The binder covers an exposed β-strand edge and the neighbouring helical surface of the acyl-CoA thioester hydrolase YbgC from Planctomycetota. All structures here are computed, and every gain, loss or lack of effect is likewise an estimate, not a measurement.

Target sequence: MITKYEMHIRVRYQETDAQARVHHANYITYFEVVRTEMLRELGFSYREMEESGLFLVVAEAECKYKAPAVFDDLLCVSVETTRAKGVRIENRYEVRRDDEIIATGRTLLACVDKAGKPRPIPKRLCPPE

Starting 68-residue minibinder: GPRVEELRLKLQFEGDDPFLDVYVRFDDGEVRSARVPLRKDPNGYFYHENQRDDDVILDFDVSDFLRN

The predicted pose of the binder on its target:
Amino acid sequence: MITKYEMHIRVRYQETDAQARVHHANYITYFEVVRTEMLRELGFSYREMEESGLFLVVAEAECKYKAPAVFDDLLCVSVETTRAKGVRIENRYEVRRDDEIIATGRTLLACVDKAGKPRPIPKRLCPPE
Amino acid sequence: GPRVEELRLKLQFEGDDPFLDVYVRFDDGEVRSARVPLRKDPNGYFYHENQRDDDVILDFDVSDFLRN
């Protein structure tokens, strides 16, 4: 099963740099926000996962920046889980202002235990084959 | 000045030592890359303890992106 979710984020002053544009690092934070909210909407508790001794760590992150965003822009941030199998989850992201693509991205998450050893992702995050 | 067009971050290991490989491409075609050493806290999370003046690549705290 492939899961897709989107939400709106209003750009705050603290997210902008000295040239009044959203600093490139903040897009990685937007990706974290939208994927965390997607899991919440699926009824998945990340806190319960961590309490059971499993952690999702970001093994890879990519972002391509297409156009700038500024204070008070209303951004539509979307995520799609394109692969969730074994010990890894791949997500792809899009940030839009209306119909304009602002940025695109990808993260690769790895499921690990507290010692950092790879562990299978919880079945609720795996689509049926 | 030129703006970042593409950012790639990858967690890598040399033995047990963790690193973050950073790749940045700018809109004028310039590419910069660095291997940033990380530390592991007692709970197993990775974090960066930056001691360099490399503002173009390291002007954000990457530690927060390694926890989720």

The binder's first strand pairs with the target's edge through backbone hydrogen bonds, running from binder E5, L7, L9 and L11 to target Y65, C63, A61 and A59 respectively. The binder's helix lies beside target H23, A25 and I28. All swaps are in the binder, and each design is built on and compared with the working design, the best so far.

The first design carries Y45K, F60K and D64A, and its interaction with the target is predicted to benefit. In the binder's helix, D64 has no steady contact, whereas A64 packs against target A25 and I28, a nonpolar patch that plausibly suits a methyl group better than a carboxylate. Position 60 moves from target A25 to H23, and binder D61 gains a hydrogen bond to target H24. On the binder's fifth strand, K45 gives up the tyrosine's contacts with target E50 and F55. No swap can be credited alone, and the set becomes the working design.

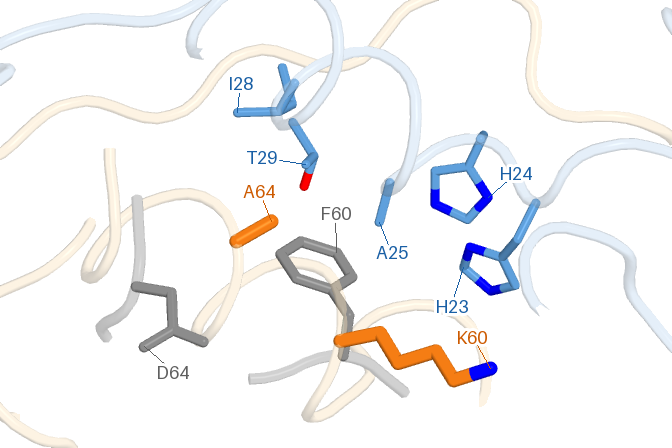
F60K and D64A near target H23, H24, A25 and I28, with old side chains gray, new ones orange and target residues blue. In every panel, a dashed line is a polar contact in that particular model; some don't hold up in repeat predictions, and the text doesn't count them.

After E5K, N43S and N68Q, the modelled complex holds about as well as before. K5 keeps its backbone pairing with target Y65, and the loop residue S43 only grazes target K114. At the binder's tip, Q68 retains the asparagine's contacts with target E32, R35 and V58 and trades a hydrogen bond to target I28 for packing. The swaps are not kept.

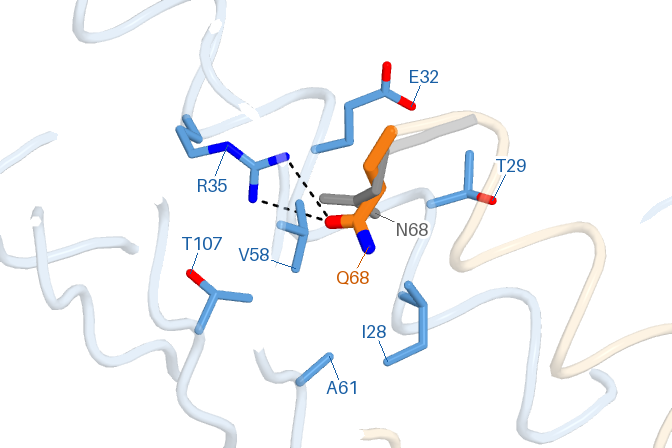
N68Q among target I28, E32, R35 and V58.

With L11E, K40E and F65W, the binder is predicted to bind much less tightly. In the working design, helix residue F65 lies across the target strand from V58 to A61, but W65 finds no steady contact, perhaps because its ring is too large. E11 keeps its backbone bond but loses the leucine's packing on target A59. Position 40 has no steady contact before or after.

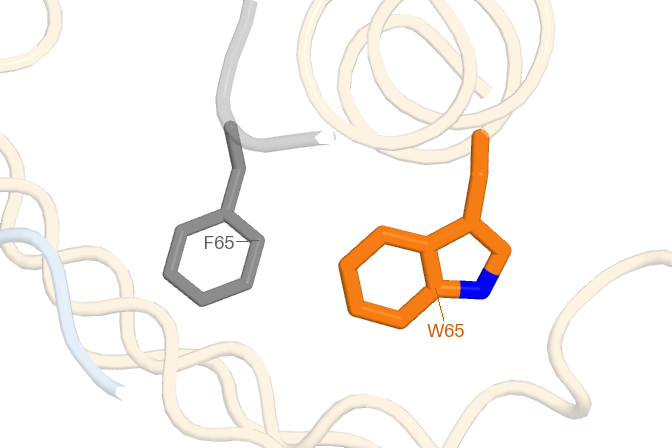
F65W, with the old binder laid onto the new pose and no target residue close enough to draw.

The computed interaction suffers in the L7Y, K40M and K60L design. L7 packs on target I28 and Y65, and the bulkier tyrosine also reaches target H24 and A25. However, the pose shifts, binder D61 loses target H24, and binder A64 loses target I28, so the ring may crowd the helix aside. L60 also drops the contact with target H23, while M40 merely brushes target K114.

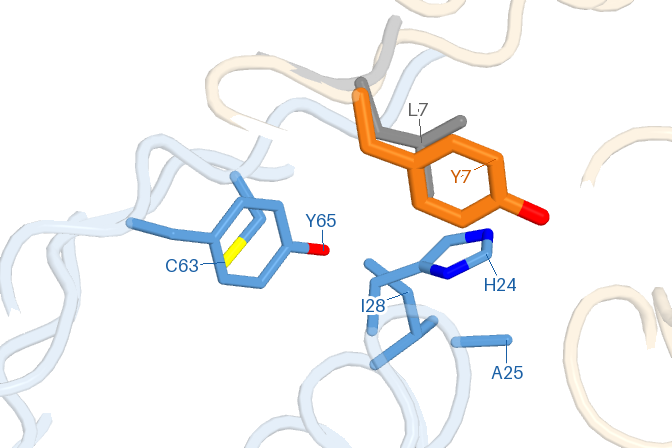
L7Y beside target H24, A25, I28 and Y65.

Owing to E5H, K10R and L11D together, the complex is expected to weaken. H5 preserves the strand pairing. R10 adds a salt bridge to target E60 but comes close to the like charge of target R106. D11 still contacts target A59, though it places a carboxylate against a nonpolar side chain, which may be costly.

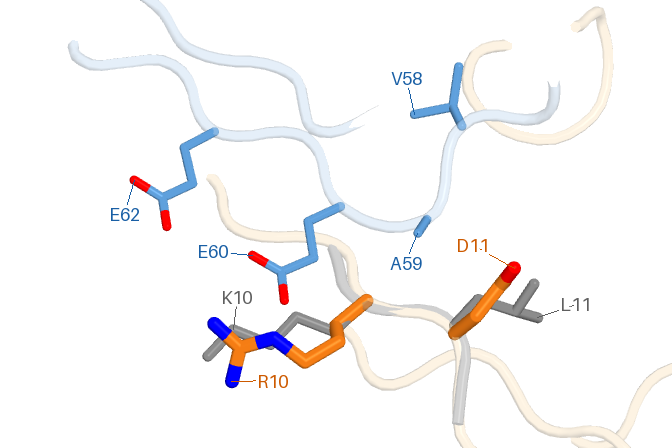
K10R and L11D by target V58, A59, E60 and E62.

With E6A, K10L and R67M, the binder appears in the model to bind about as tightly. A6 gives up most of the glutamate's contact with target K64, L10 packs on target E60 as the lysine does, and M67 in the helix only skims target E32. These charges seem dispensable, but the working design stays unchanged.

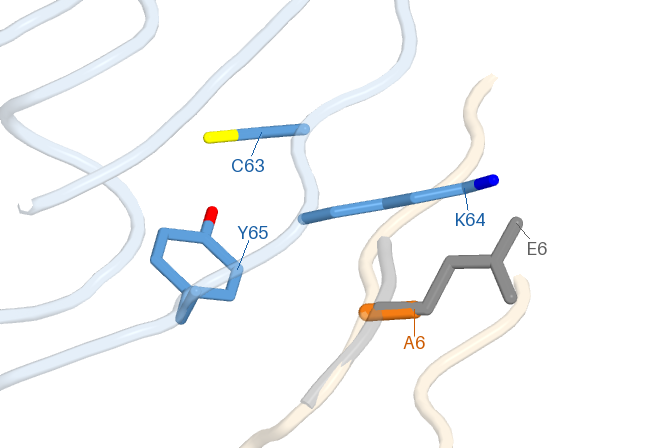
E6A next to target C63, K64 and Y65.

The predicted interaction suffers with E5K, L7V and F65Y. The shorter V7 still packs on target Y65 but no longer reaches target I28. The tyrosine at binder position 65 loses the phenylalanine's place on the target strand, possibly because its hydroxyl is hard to accommodate. K5 stays paired, but the pose shifts and binder D61 leaves target H24.

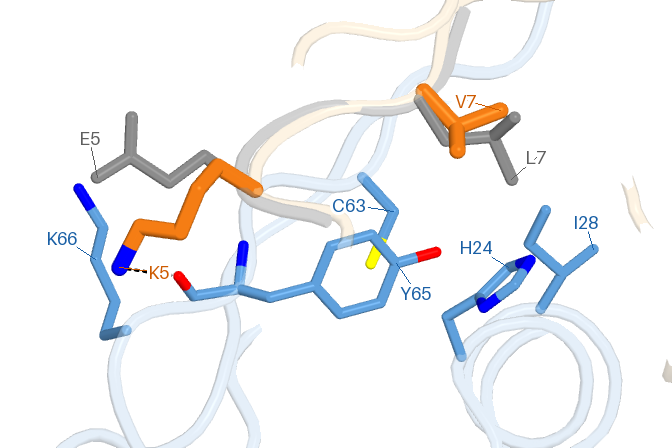
L7V and E5K near target H24, I28, C63 and Y65.

The swaps V4I, E6A and L9R weaken the modelled complex greatly. I4 keeps the valine's loop contacts with target H24 and Y65, and A6 loosens from target K64, as it does in an earlier neutral design. R9 keeps its backbone bond to target A61, but its long, charged side chain lies on the same face of the strand as binder L7, which loses target I28. Disruption of this nonpolar face is a plausible cause.

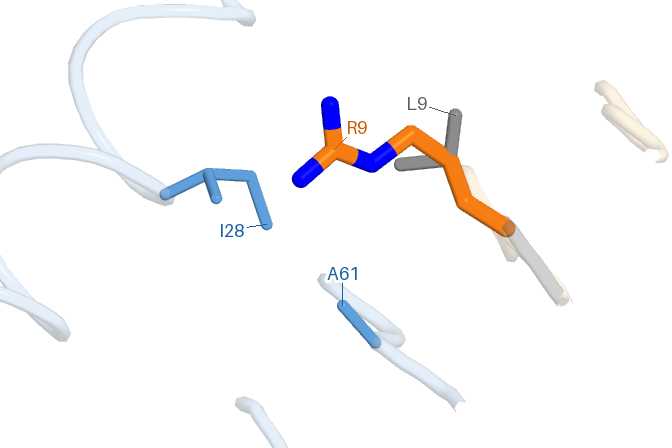
L9R beside target I28 and A61.

With E6L, K10Q and A64D, predicted binding is far weaker. The model cannot place this binder reliably, so there are no new contacts to interpret. In the working design, E6 and K10 rest on target K64 and E60, and both tolerate other swaps. Suspicion therefore falls on returning an aspartate to the position facing target A25 and I28, although the starting binder does dock with D64.

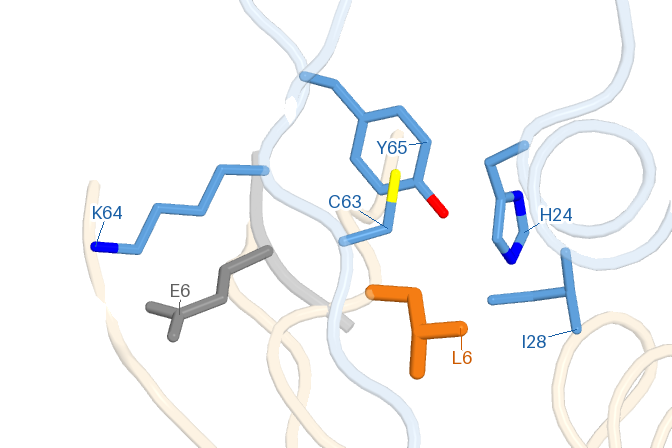
E6L near target C63, K64 and Y65, with the variant laid onto the earlier design's pose.

The computed interaction is essentially unaffected by E6R, L9I and L58I. R6 still packs on target K64 despite their like charges. I9 preserves the backbone bond to target A61 and the position's nonpolar character, and loop position 58 has no steady contact in either form. The swaps are set aside.

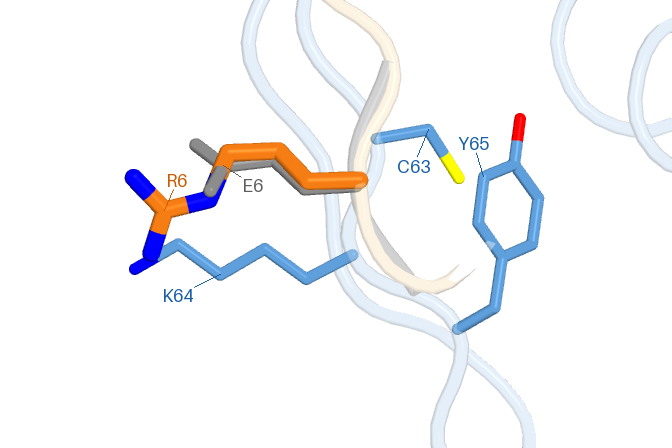
E6R alongside target C63, K64 and Y65.

Owing to E5F, L7G and R67S, the complex is predicted to weaken sharply. Positions 5 and 7 keep their backbone bonds, and position 67 remains marginal. Glycine, however, removes the leucine's packing on target I28 and Y65 and favors a strand poorly, which suggests that backbone pairing alone is not enough here.

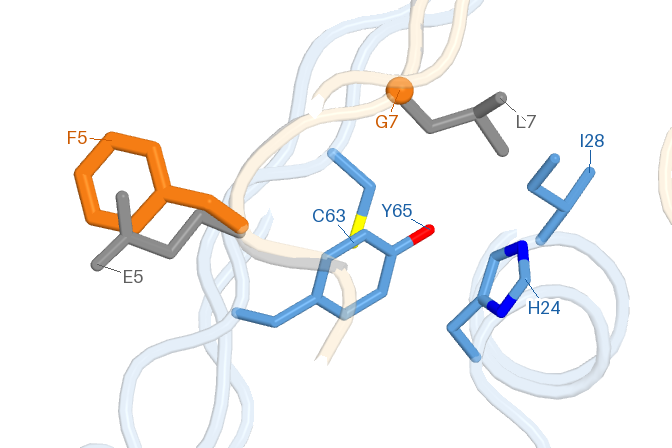
L7G and E5F near target H24, I28, C63 and Y65.

With V4P, I57P and N68Q, the binder is expected to bind more tightly. P4 packs on target H24 and Y65 just as the valine does, P57 has no steady contact, and Q68 behaves as it does in the earlier neutral design. The contacts do not explain the gain, though the prolines may stiffen their loops in a useful shape. This becomes the working design.

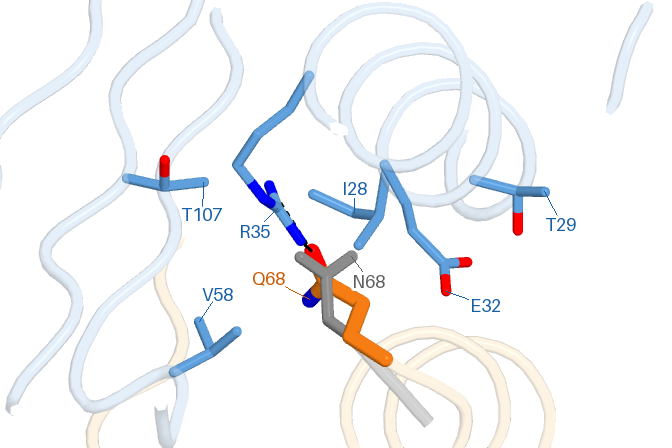
N68Q beside target I28, E32, R35 and V58.

The modelled interaction suffers badly with E5K, R8E and K40R. R8 packs on target E62, so a glutamate there brings negative charges together, and binder F65 also loses part of its footing on the target strand. K5 remains paired with target Y65, and R40 only brushes the target loop from D113 to G116.

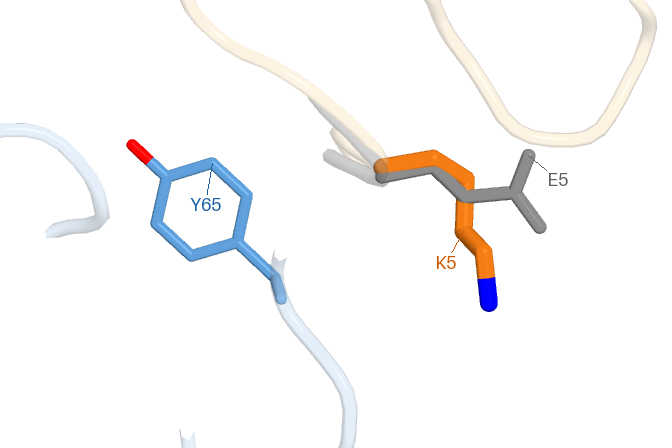
E5K opposite target Y65.

After E5K, R39K and N43S, the complex is computed to stay much as it is. Position 5 holds target Y65 through the backbone, which lysine supplies as well as glutamate. Position 39, on the binder's fourth strand, has no steady contact, and position 43 still only grazes target K114. Nothing is carried forward.

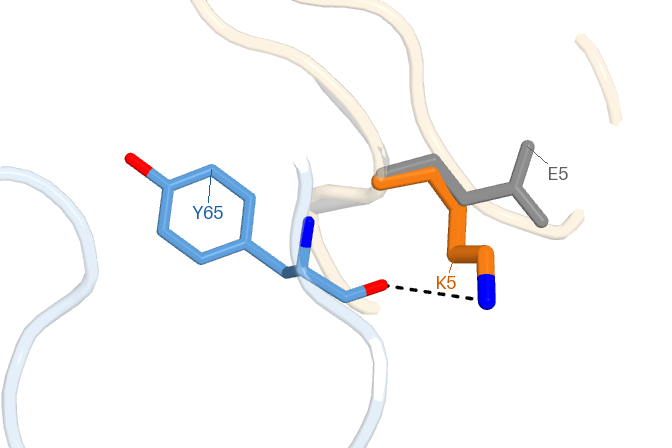
The E5K swap with target Y65.

With E5K, K40R and N43S, predicted binding is about as tight, and the working design stands. K5 stays paired, R40 skims target A115 and G116 like the lysine, and S43 loses a faint contact. Because E5K and K40R are tolerated here, R8E is the likely cause of the large loss when it accompanies them.

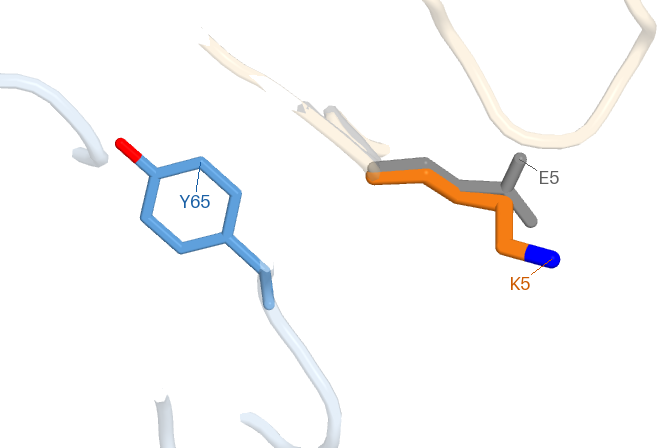
E5K next to target Y65.

The interaction is predicted to suffer heavily in the L9E, P42K and F65M design. E9 keeps its backbone bond but puts a charge on the strand's nonpolar face, and the flexible M65 loses the ring's packing on target V58 to A61. Binder D61 and A64 also lose target H24 and A25, respectively. In its loop, K42 is as peripheral as the proline.

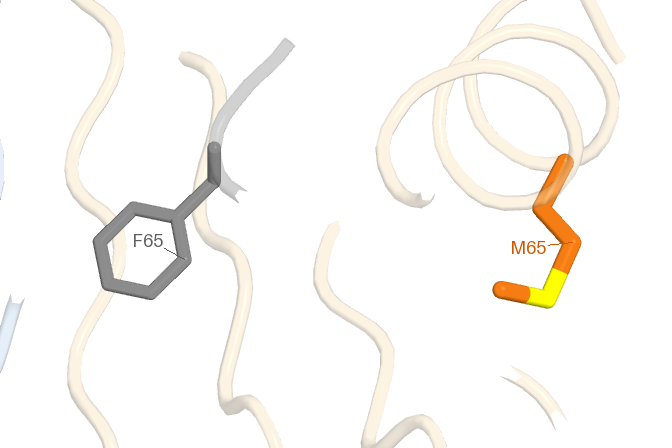
F65M, with the old binder laid onto the new pose and no target residue near enough to show.

The swaps P4I, K10L and F65L weaken the computed complex. I4 and L10 keep the contacts of the residues they replace, but L65 reaches only target V58, where phenylalanine extends to target A61. The smaller footprint probably contributes, and losing the proline may too.

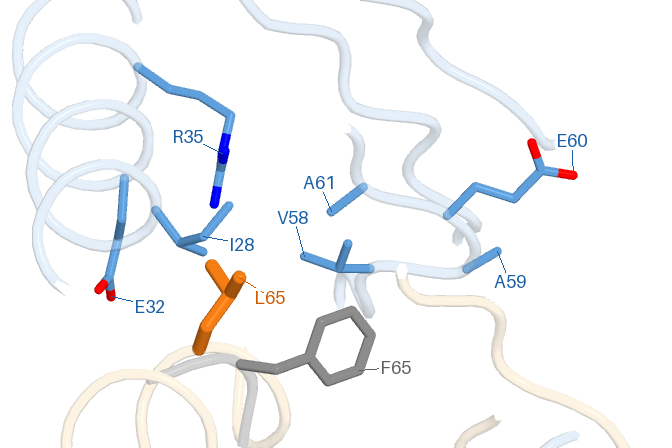
F65L by target I28, V58, A59, E60 and A61.

With L11M, K60R and Q68V, the binder appears in the model to bind less tightly. M11 loses the packing on target A59, while R60 keeps the contact with target H23. V68 still packs on target I28, E32 and V58, but lacks the amide that hydrogen-bonds to target R35. Either loss could matter.

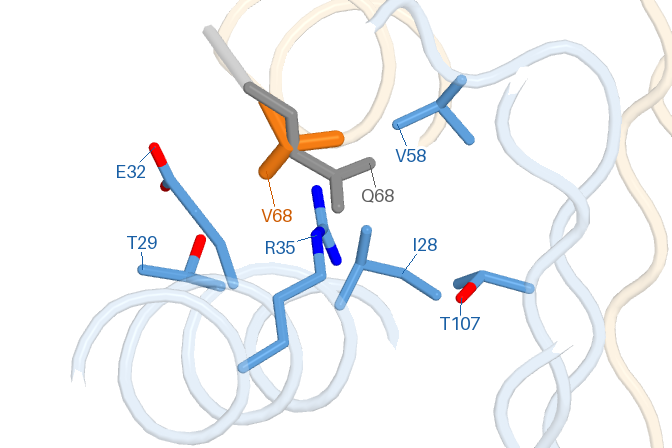
Q68V among target I28, E32, R35 and V58.

The predicted interaction suffers with K45Y, K60F and Q68N, which restore starting residues. Y45 regains target E50 and F55, F60 spreads over target H23, H24 and A25, and N68 leaves target I28 and V58 for target Y46. Meanwhile binder D61 loses target H24 and binder A64 loses target A25. The restored aromatic contacts may come at the expense of how the helix sits.

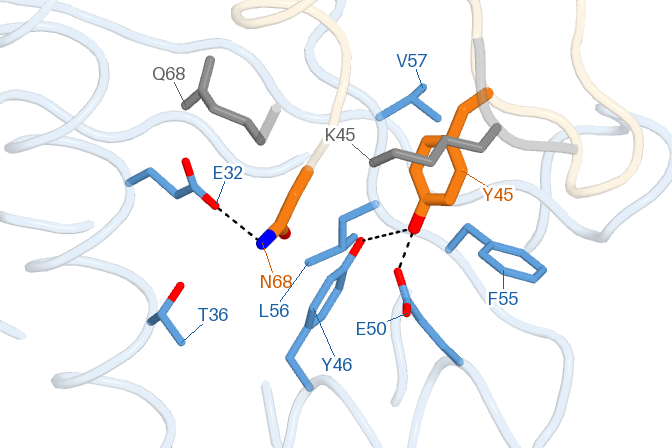
Q68N and K45Y near target E32, Y46, E50 and F55.

The best design overall carries V4P, Y45K, I57P, F60K, D64A and N68Q. It is predicted to bind better than the starting binder, with a confidently modelled interface.

Final sequence: GPRPEELRLKLQFEGDDPFLDVYVRFDDGEVRSARVPLRKDPNGKFYHENQRDDDVPLDKDVSAFLRQ

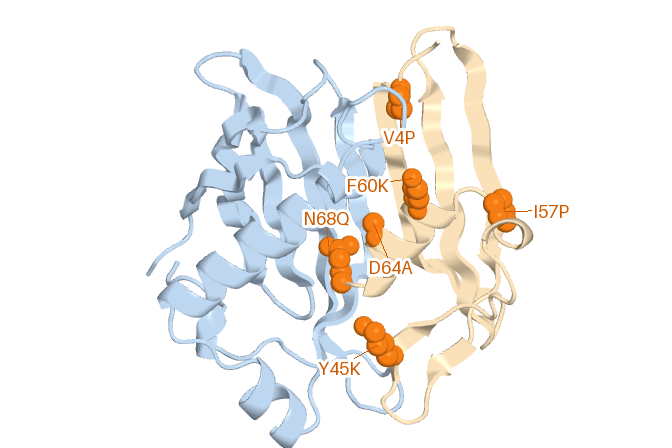
The final complex, with the target pale blue, the binder pale orange and side chains that differ from the start as orange spheres.

The predictions favor a binder that pairs a strand with target A59 to Y65 and backs that pairing with well-fitted nonpolar side chains. On the binder's strand, that means leucine at 7 against target I28 and Y65, leucine or isoleucine at 9, and leucine at 11 over target A59. On its helix, they favor alanine at 64 against target A25 and I28, phenylalanine at 65 across target V58 to A61, and an aspartate at 61 that can reach target H24. An amide at 68 suits target R35, and the prolines at 4 and 57 and lysines at 45 and 60 are favored as parts of their sets.

Binder positions 5, 6, 10, 40 and 43 appear permissive. Because the swaps come in groups, the cautions are inferences: avoid charge at 9 and 11, an acid at 8 facing target E62 or at 64, a larger or smaller residue at 7, and replacing the phenylalanine at 65.